Biochemist: A phenylalanine at the end of a target helix lies against two aromatic rings of the starting binder. It belongs to a Topo IIA-type catalytic domain-containing protein from Aeromicrobium, possibly just one domain of it.

The target sequence is: MDDEAHEYTDDDVRRILERLHILQALHDALQRWREVTDVIHSSTSEKHARGRLREFMGFDDVQAQAVMDIQVRRATAEDRERIRRDLDRMKDELAIALEQRRRRRP

The starting minibinder is: SEEEVEELLEEIEELAERLANLFYRIQQTFARQEYSPSSGPGSADDIRRLLEEYFSLRKAFLKVSEKKFERAREEAEEEEEEEQ

Structural biologist: That is the target's Phe56, and the rings are the binder's Phe61 and Phe69. All structures and binding effects here are inferred by computation, not measured. Each candidate is compared with the template, the best design so far.

Biochemist: What does A44K+L51F do in the binder's second helix?

Structural biologist: Predicted affinity is lower, so the template stays. Originally Ala44 touches the target's Arg102, and Leu51 its Leu17 and Leu94. The candidate has no reliable placement, leaving charge repulsion and crowding as guesses.

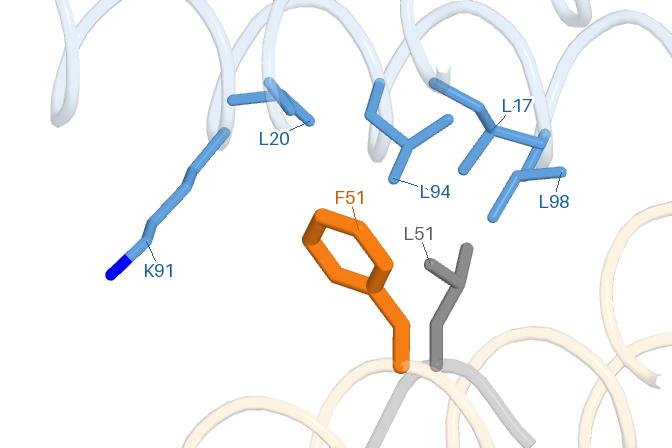
L51F near target Leu17, Leu94 and Leu98, with the old side chain gray, the new one orange and target residues blue. These views use one predicted model apiece and draw its polar contacts as dashes; the discussion ignores those that don't recur across predictions.

Biochemist: And E66S, further along that helix?

Structural biologist: It is predicted to be harmless, without displacing the template. Glu66 rests against the target's Arg32, but the model cannot place this candidate with confidence, so the serine's contacts are unknown.

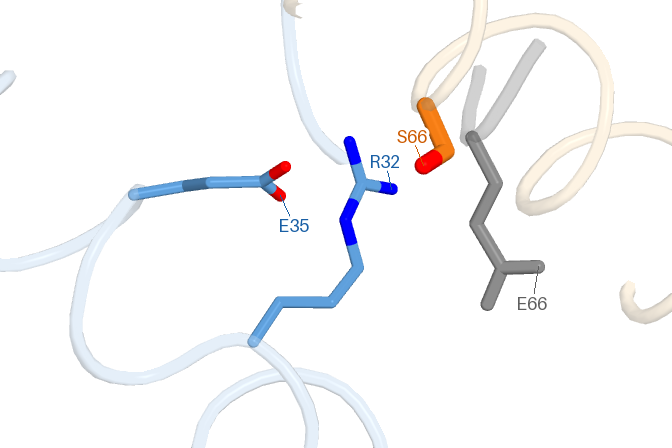
E66S beside target Arg32 and Glu35.

Biochemist: How about F30L+L62N, one in each helix?

Structural biologist: Predicted affinity is much higher, and this becomes the template. Leu30 keeps the phenylalanine's contacts with target Val13 and Arg14, giving up Asp10 and Arg101. Leu62 merely leans on target Asp28, whereas Asn62 hydrogen-bonds to it. An amide plausibly suits that carboxylate better, though either substitution could drive the gain. Binder Leu51 also leaves target Leu17.

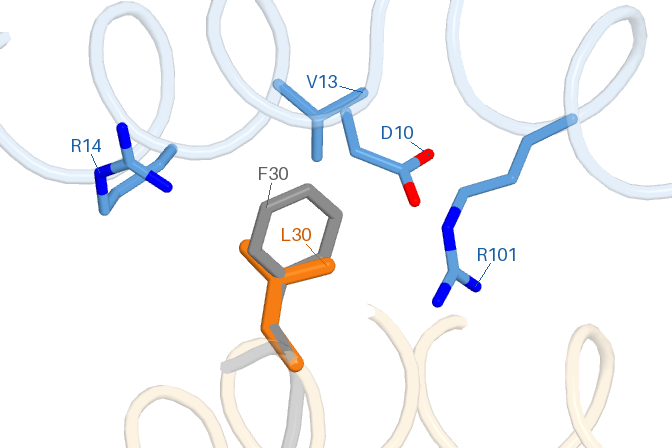
F30L among target Asp10, Val13, Arg14 and Arg101.

Biochemist: What about I12M in the first helix?

Structural biologist: By the model, it is more likely to bind, and we keep it. Ile12 only grazes target Glu55, while Met12 settles against target Phe56. The longer, flexible side chain probably adds nonpolar contact, enough to outweigh the lost salt bridge between binder Arg58 and target Asp28.

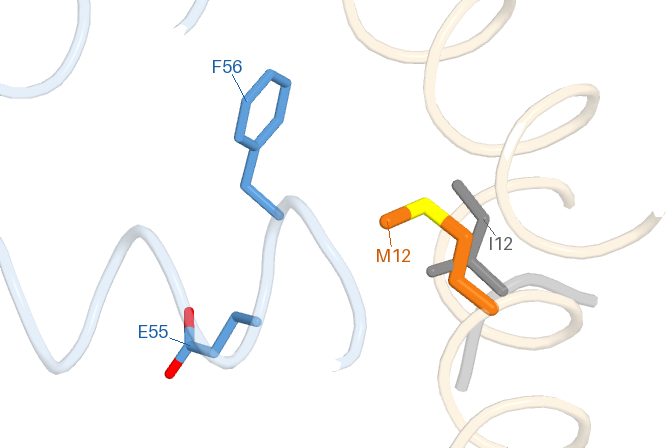
I12M beside target Glu55 and Phe56.

Biochemist: Suppose the second helix takes A44E+E66D+R73Y.

Structural biologist: That is predicted to be harmful, so we drop it. Glu44 retains alanine's contact with target Arg102 and gains a salt bridge to target Arg101; Asp66 turns a simple contact with target Arg32 into another. Position 73 makes no lasting contact either way. Binder Pro37 loses a backbone hydrogen bond to target Arg105, but the contacts don't clearly explain the decline.

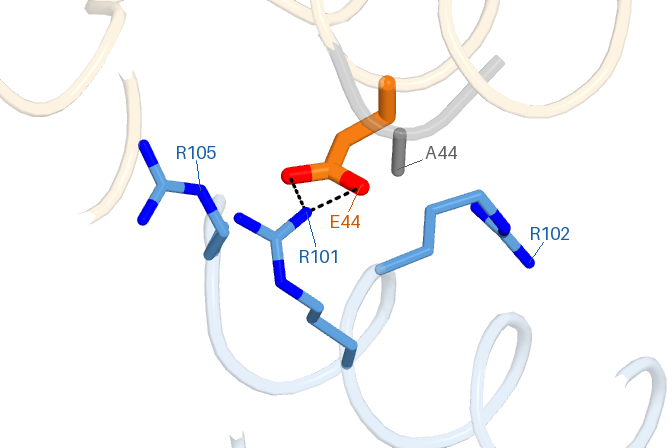
A44E near target Arg101, Arg102 and Arg105.

Biochemist: How does Q27Y+R48D fare?

Structural biologist: Predicted affinity is far lower, and the template stands. In the first helix, Gln27 just brushes target Leu17, whereas Tyr27 meets target Arg14 and hydrogen-bonds to Glu18. In the second, Asp48 forfeits arginine's salt bridge to target Glu99, a carboxylate it might repel. Binder Ile47, Glu66 and Phe69 lose contacts too, suggesting a wider disturbance.

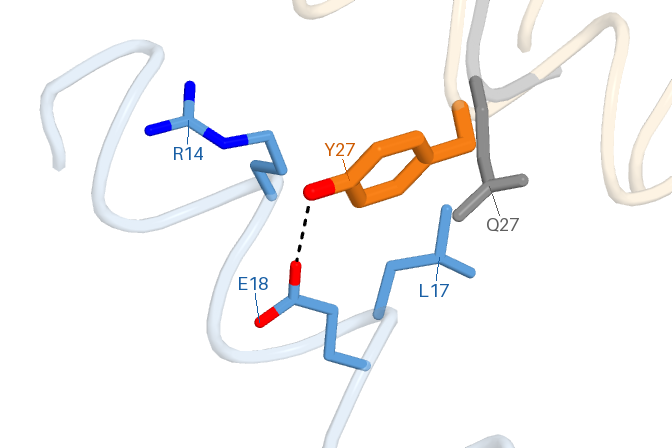
Q27Y beside target Arg14, Leu17 and Glu18.

Biochemist: And F23Q, in the first helix?

Structural biologist: This candidate is less likely to bind, by the model, and is set aside. Phe23 covers the target's Leu17 and His21. Glutamine hydrogen-bonds to its His21 and Asp60 but leaves Leu17. Although binder Leu51 and Arg58 recover their earlier contacts, polar bonds apparently cannot replace the ring's nonpolar surface.

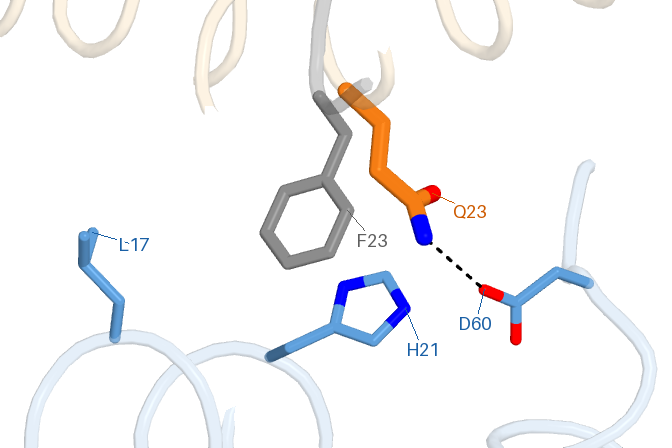
F23Q near target Leu17, His21 and Asp60.

Biochemist: What comes of Q33W+S65F+F69Y?

Structural biologist: Predicted affinity is lower; none is kept. Trp33 spreads over target Asp10, Val13, Leu98 and Arg101, but loses glutamine's hydrogen bonds to Arg101 and Arg105. Phe65 likewise trades serine's bonds to target Arg32 and the Phe56 backbone for bulk. Binder residues 61 and 69 both leave target Phe56, perhaps crowded out by that new ring.

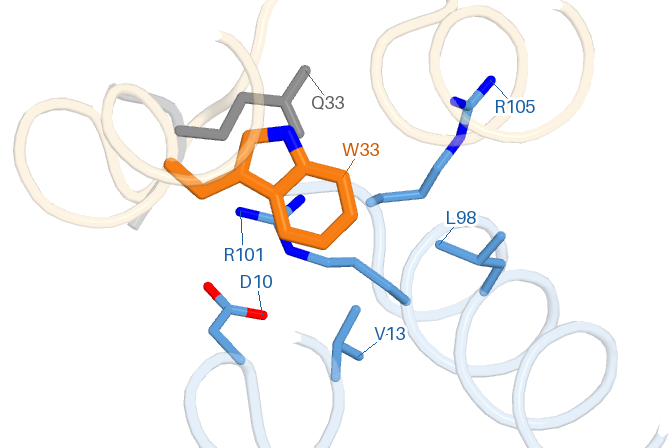
Q33W among target Asp10, Val13, Leu98, Arg101 and Arg105.

Biochemist: What does R48Q do alone?

Structural biologist: Predicted affinity is essentially unchanged, as is the template. The salt bridge to target Glu99 disappears, and glutamine only skims target Leu98. That bridge therefore seems dispensable, and its loss alone is unlikely to explain Q27Y+R48D.

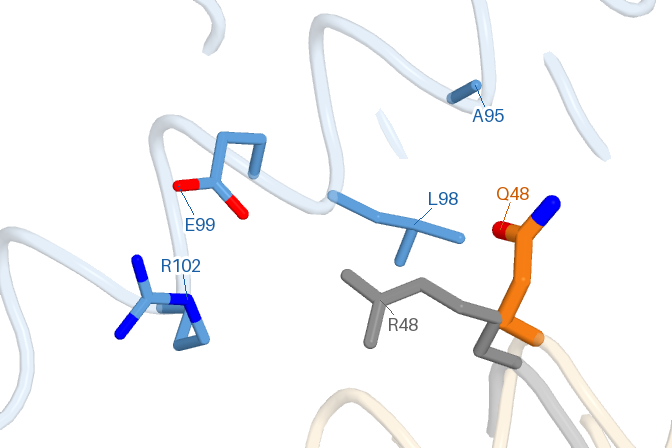
R48Q near target Ala95, Leu98, Glu99 and Arg102.

Biochemist: And A44E+L51Q+E66K, all in the second helix?

Structural biologist: The model makes it far less likely to bind, so we discard it. In the template, these positions touch target Arg102, Leu94 and Arg32, respectively. No dependable pose emerges, but glutamine may suit a leucine neighbor poorly, and lysine could repel arginine.

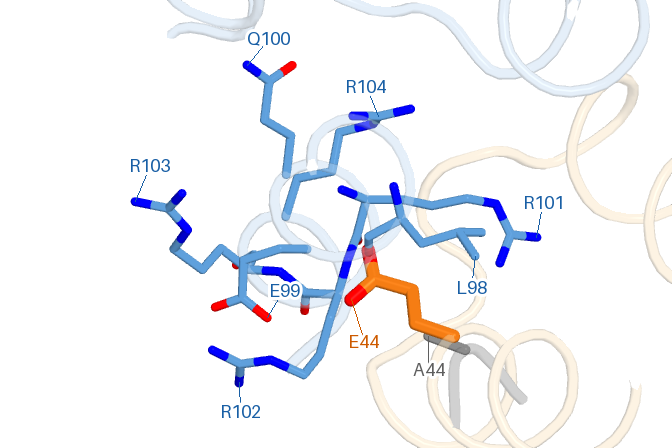
A44E overlaid on the earlier pose, beside target Leu98 through Arg104.

Biochemist: How about E66V?

Structural biologist: It is predicted to be neutral and isn't adopted. Valine lies against target Arg32 just as glutamate does, while binder Pro37 loses its backbone bond to target Arg105. Together with E66S, this suggests that position 66 needs no negative charge.

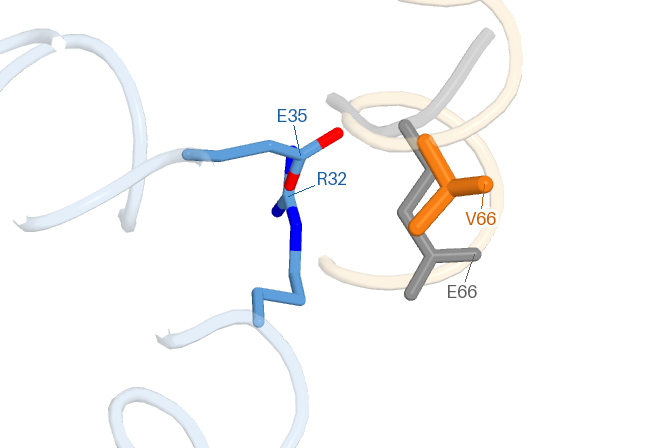
E66V beside target Arg32 and Glu35.

Biochemist: What happens with E34W+E66W?

Structural biologist: Predicted affinity is much lower, so the template holds. Glu34, on the first helix, forms a salt bridge with target Arg14, and Glu66 touches target Arg32. The tryptophans cannot form such a bridge and may be too bulky, though the pose is too uncertain to tell.

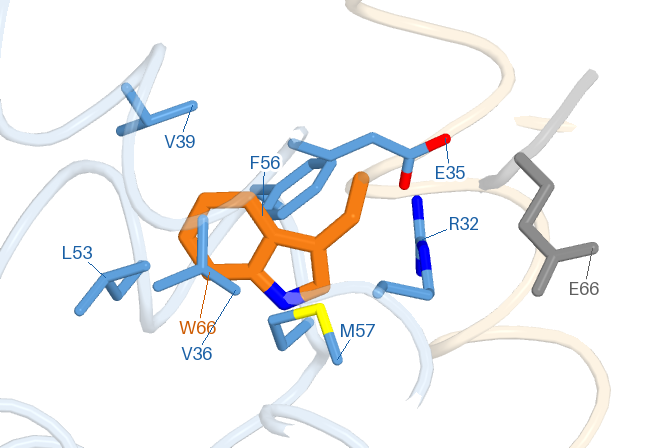
E66W overlaid on the earlier pose, near target Arg32, Glu35 and Phe56.

Biochemist: And Y54E+S65N+F69V in the second helix?

Structural biologist: That is predicted to be very harmful, and we leave it. Tyr54 hydrogen-bonds to target His21, Ser65 to target Arg32 and the Phe56 backbone, and Phe69 lies against target Glu35 and Phe56. The candidate finds no convincing pose, possibly because it removes two rings and enlarges a snug serine.

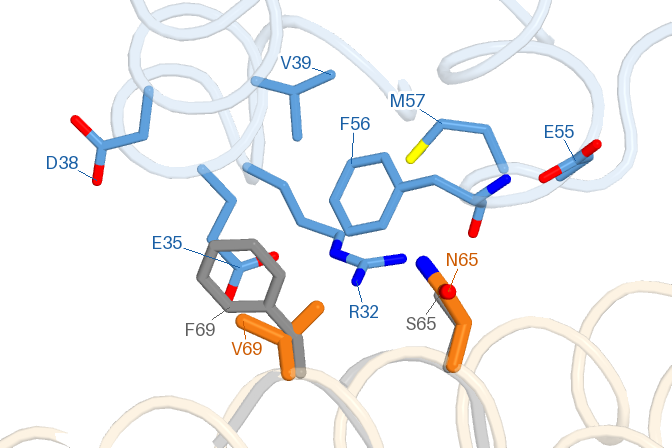
S65N and F69V overlaid on the earlier pose, near target Arg32, Glu35 and Phe56.

Biochemist: What about E13R+E66S+F69Y?

Structural biologist: Predicted affinity is higher, giving a new template. Position 13 makes no stable target contact before or after. Ser66 exchanges the contact with target Arg32 for a hydrogen bond to Glu35. Tyr69 keeps target Glu35 and Phe56 and adds a hydrogen bond to Asp38. Binder Asn62 now also bonds to target Arg32, and binder Arg58 regains target Asp28.

Biochemist: Haven't we seen two of those before?

Structural biologist: Yes: E66S is neutral alone in the starting design, and F69Y accompanies Phe65, where it leaves target Phe56. Hydroxyls plausibly suit this acidic patch when the neighbors allow, but no single substitution can take the credit.

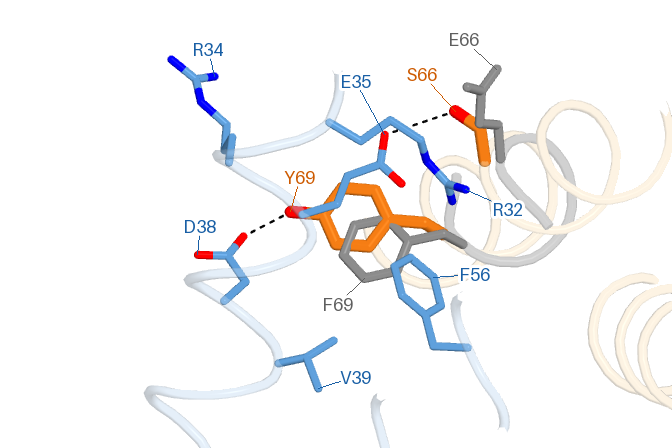
F69Y and E66S near target Arg32, Glu35, Asp38 and Phe56.

Biochemist: How does Q33N+F55A compare?

Structural biologist: It is much less likely to bind, by the model, and goes no further. Gln33 hydrogen-bonds to target Arg101 and Arg105, while Phe55, on the second helix, sits against target Leu20 and Lys91. Neither shorter replacement holds a contact, presumably for lack of reach. The binder shifts, and its Tyr54 loses the bond to target His21.

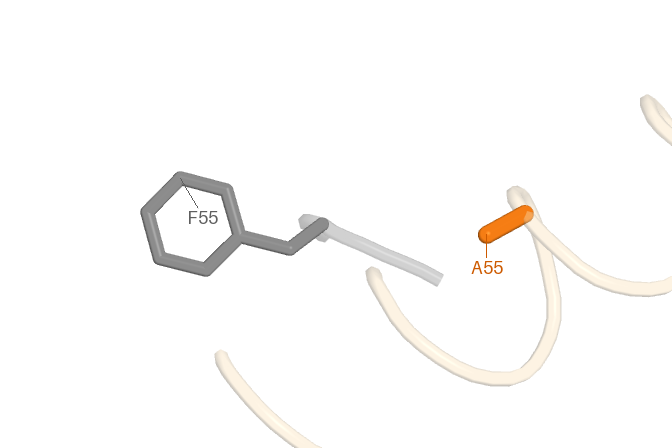
F55A with the old binder overlaid on the new pose, and no target residue close enough to draw.

Biochemist: And A16L+E34K+S66P?

Structural biologist: Predicted affinity is far lower; we keep the template. Ala16, on the first helix, lies just within reach of target Gly58, Glu34 pairs with target Arg14, and Ser66 bonds to target Glu35. With no trustworthy pose, I can only suspect crowding by leucine, repulsion between lysine and arginine, or proline disrupting the helix.

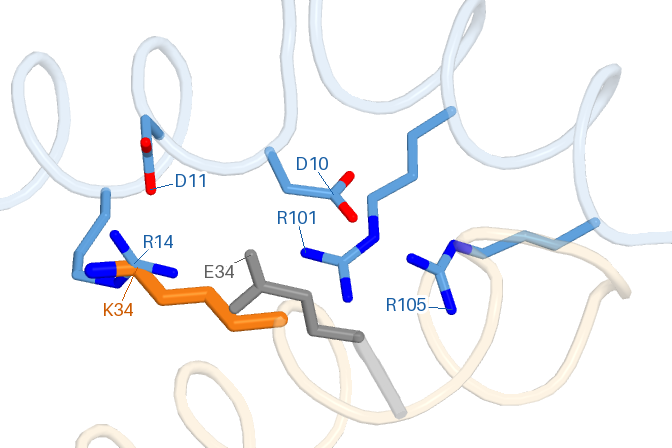
E34K overlaid on the earlier pose, near target Asp10, Asp11 and Arg14.

Biochemist: What is the result for E34D+F61L+N62D?

Structural biologist: The set is predicted to be strongly harmful and is dropped. Glu34 reaches target Arg14, Phe61 covers target Phe56, Met57 and Gly58, and Asn62 bonds to target Asp28 and Arg32. The candidate's placement is unresolved. Asp34 and Leu61 may fall short of their partners, and Asp62 would put like charge beside target Asp28.

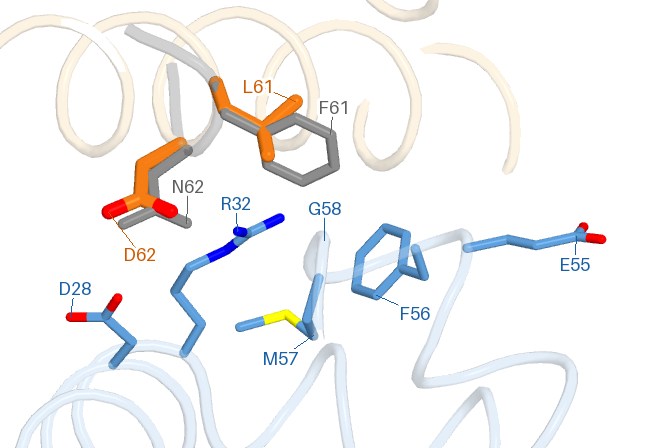
N62D and F61L overlaid on the earlier pose, near target Asp28, Arg32, Phe56 and Met57.

Biochemist: How about A31D+Q33M+P41E?

Structural biologist: Predicted affinity is higher, and all three enter the template. Ala31 and Pro41 have no persistent target contacts, whereas Asp31 forms a salt bridge with target Arg14 and Glu41 touches target Arg102. Met33 gives up glutamine's bond to target Arg105, but lies along Asp10 and Arg101, with a backbone bond to the latter. Binder Tyr54 loses its bond to target His21. Acids near arginines may help, though the contributions can't be separated.

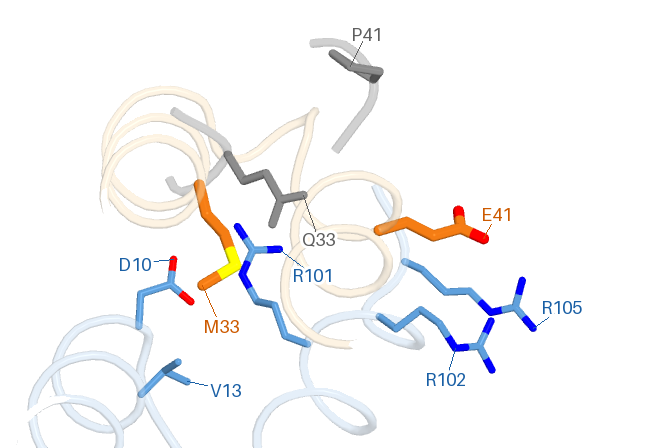
Q33M and P41E near target Asp10, Arg101 and Arg102.

Biochemist: Which design is best overall?

Structural biologist: That last one, carrying I12M+E13R+F30L+A31D+Q33M+P41E+L62N+E66S+F69Y. Its predicted affinity is far higher than the starting design's, and its interface is modelled confidently.

Its sequence is: SEEEVEELLEEMRELAERLANLFYRIQQTLDRMEYSPSSGEGSADDIRRLLEEYFSLRKAFNKVSSKKYERAREEAEEEEEEEQ

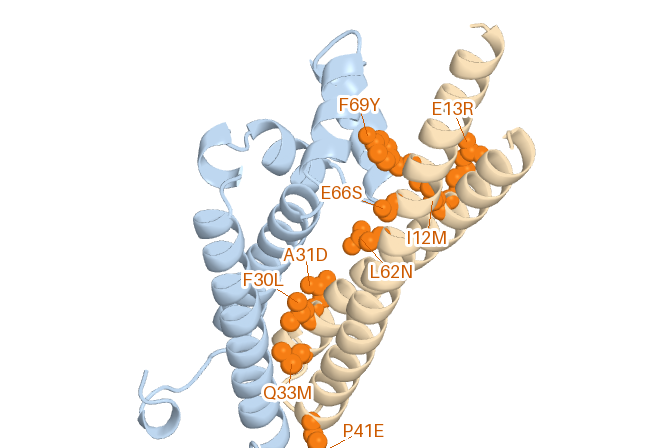
The final complex, with the target pale blue, the binder pale orange and side chains that differ from the start as orange spheres.

Biochemist: So what does this target want from a binder?

Structural biologist: The predictions favor nonpolar contact bordered by well-matched polar groups. Binder Met12, Phe61 and Tyr69 gather around target Phe56. Binder Phe23 covers target Leu17 and His21, and binder Leu30 meets target Val13. Single substitutions support methionine at 12 and the ring at 23 most directly. On the second helix, Ile47, Leu51 and Phe55 meet target Leu98, Leu94 and Leu20, respectively.

For polar contacts, the favored designs put acids at binder positions 31 and 34 beside target Arg14, arginine at 58 beside target Asp28, and a neutral amide at 62 between target Asp28 and Arg32. Small serines at 65 and 66 bond to target Arg32 and Glu35, respectively, and the binder's Tyr69 hydroxyl reaches target Asp38. Positions 48 and 66 tolerate losing their charge.

Biochemist: And what should a design avoid?

Structural biologist: The predictions disfavor swapping the ring at binder position 23 for glutamine. More tentatively, since these come in combinations, they disfavor shrinking the rings at 55, 61 or 69, enlarging Ser65, replacing Glu34, and putting proline in the helix or like charges together. Extra salt bridges or hydrogen bonds do not by themselves guarantee higher predicted affinity.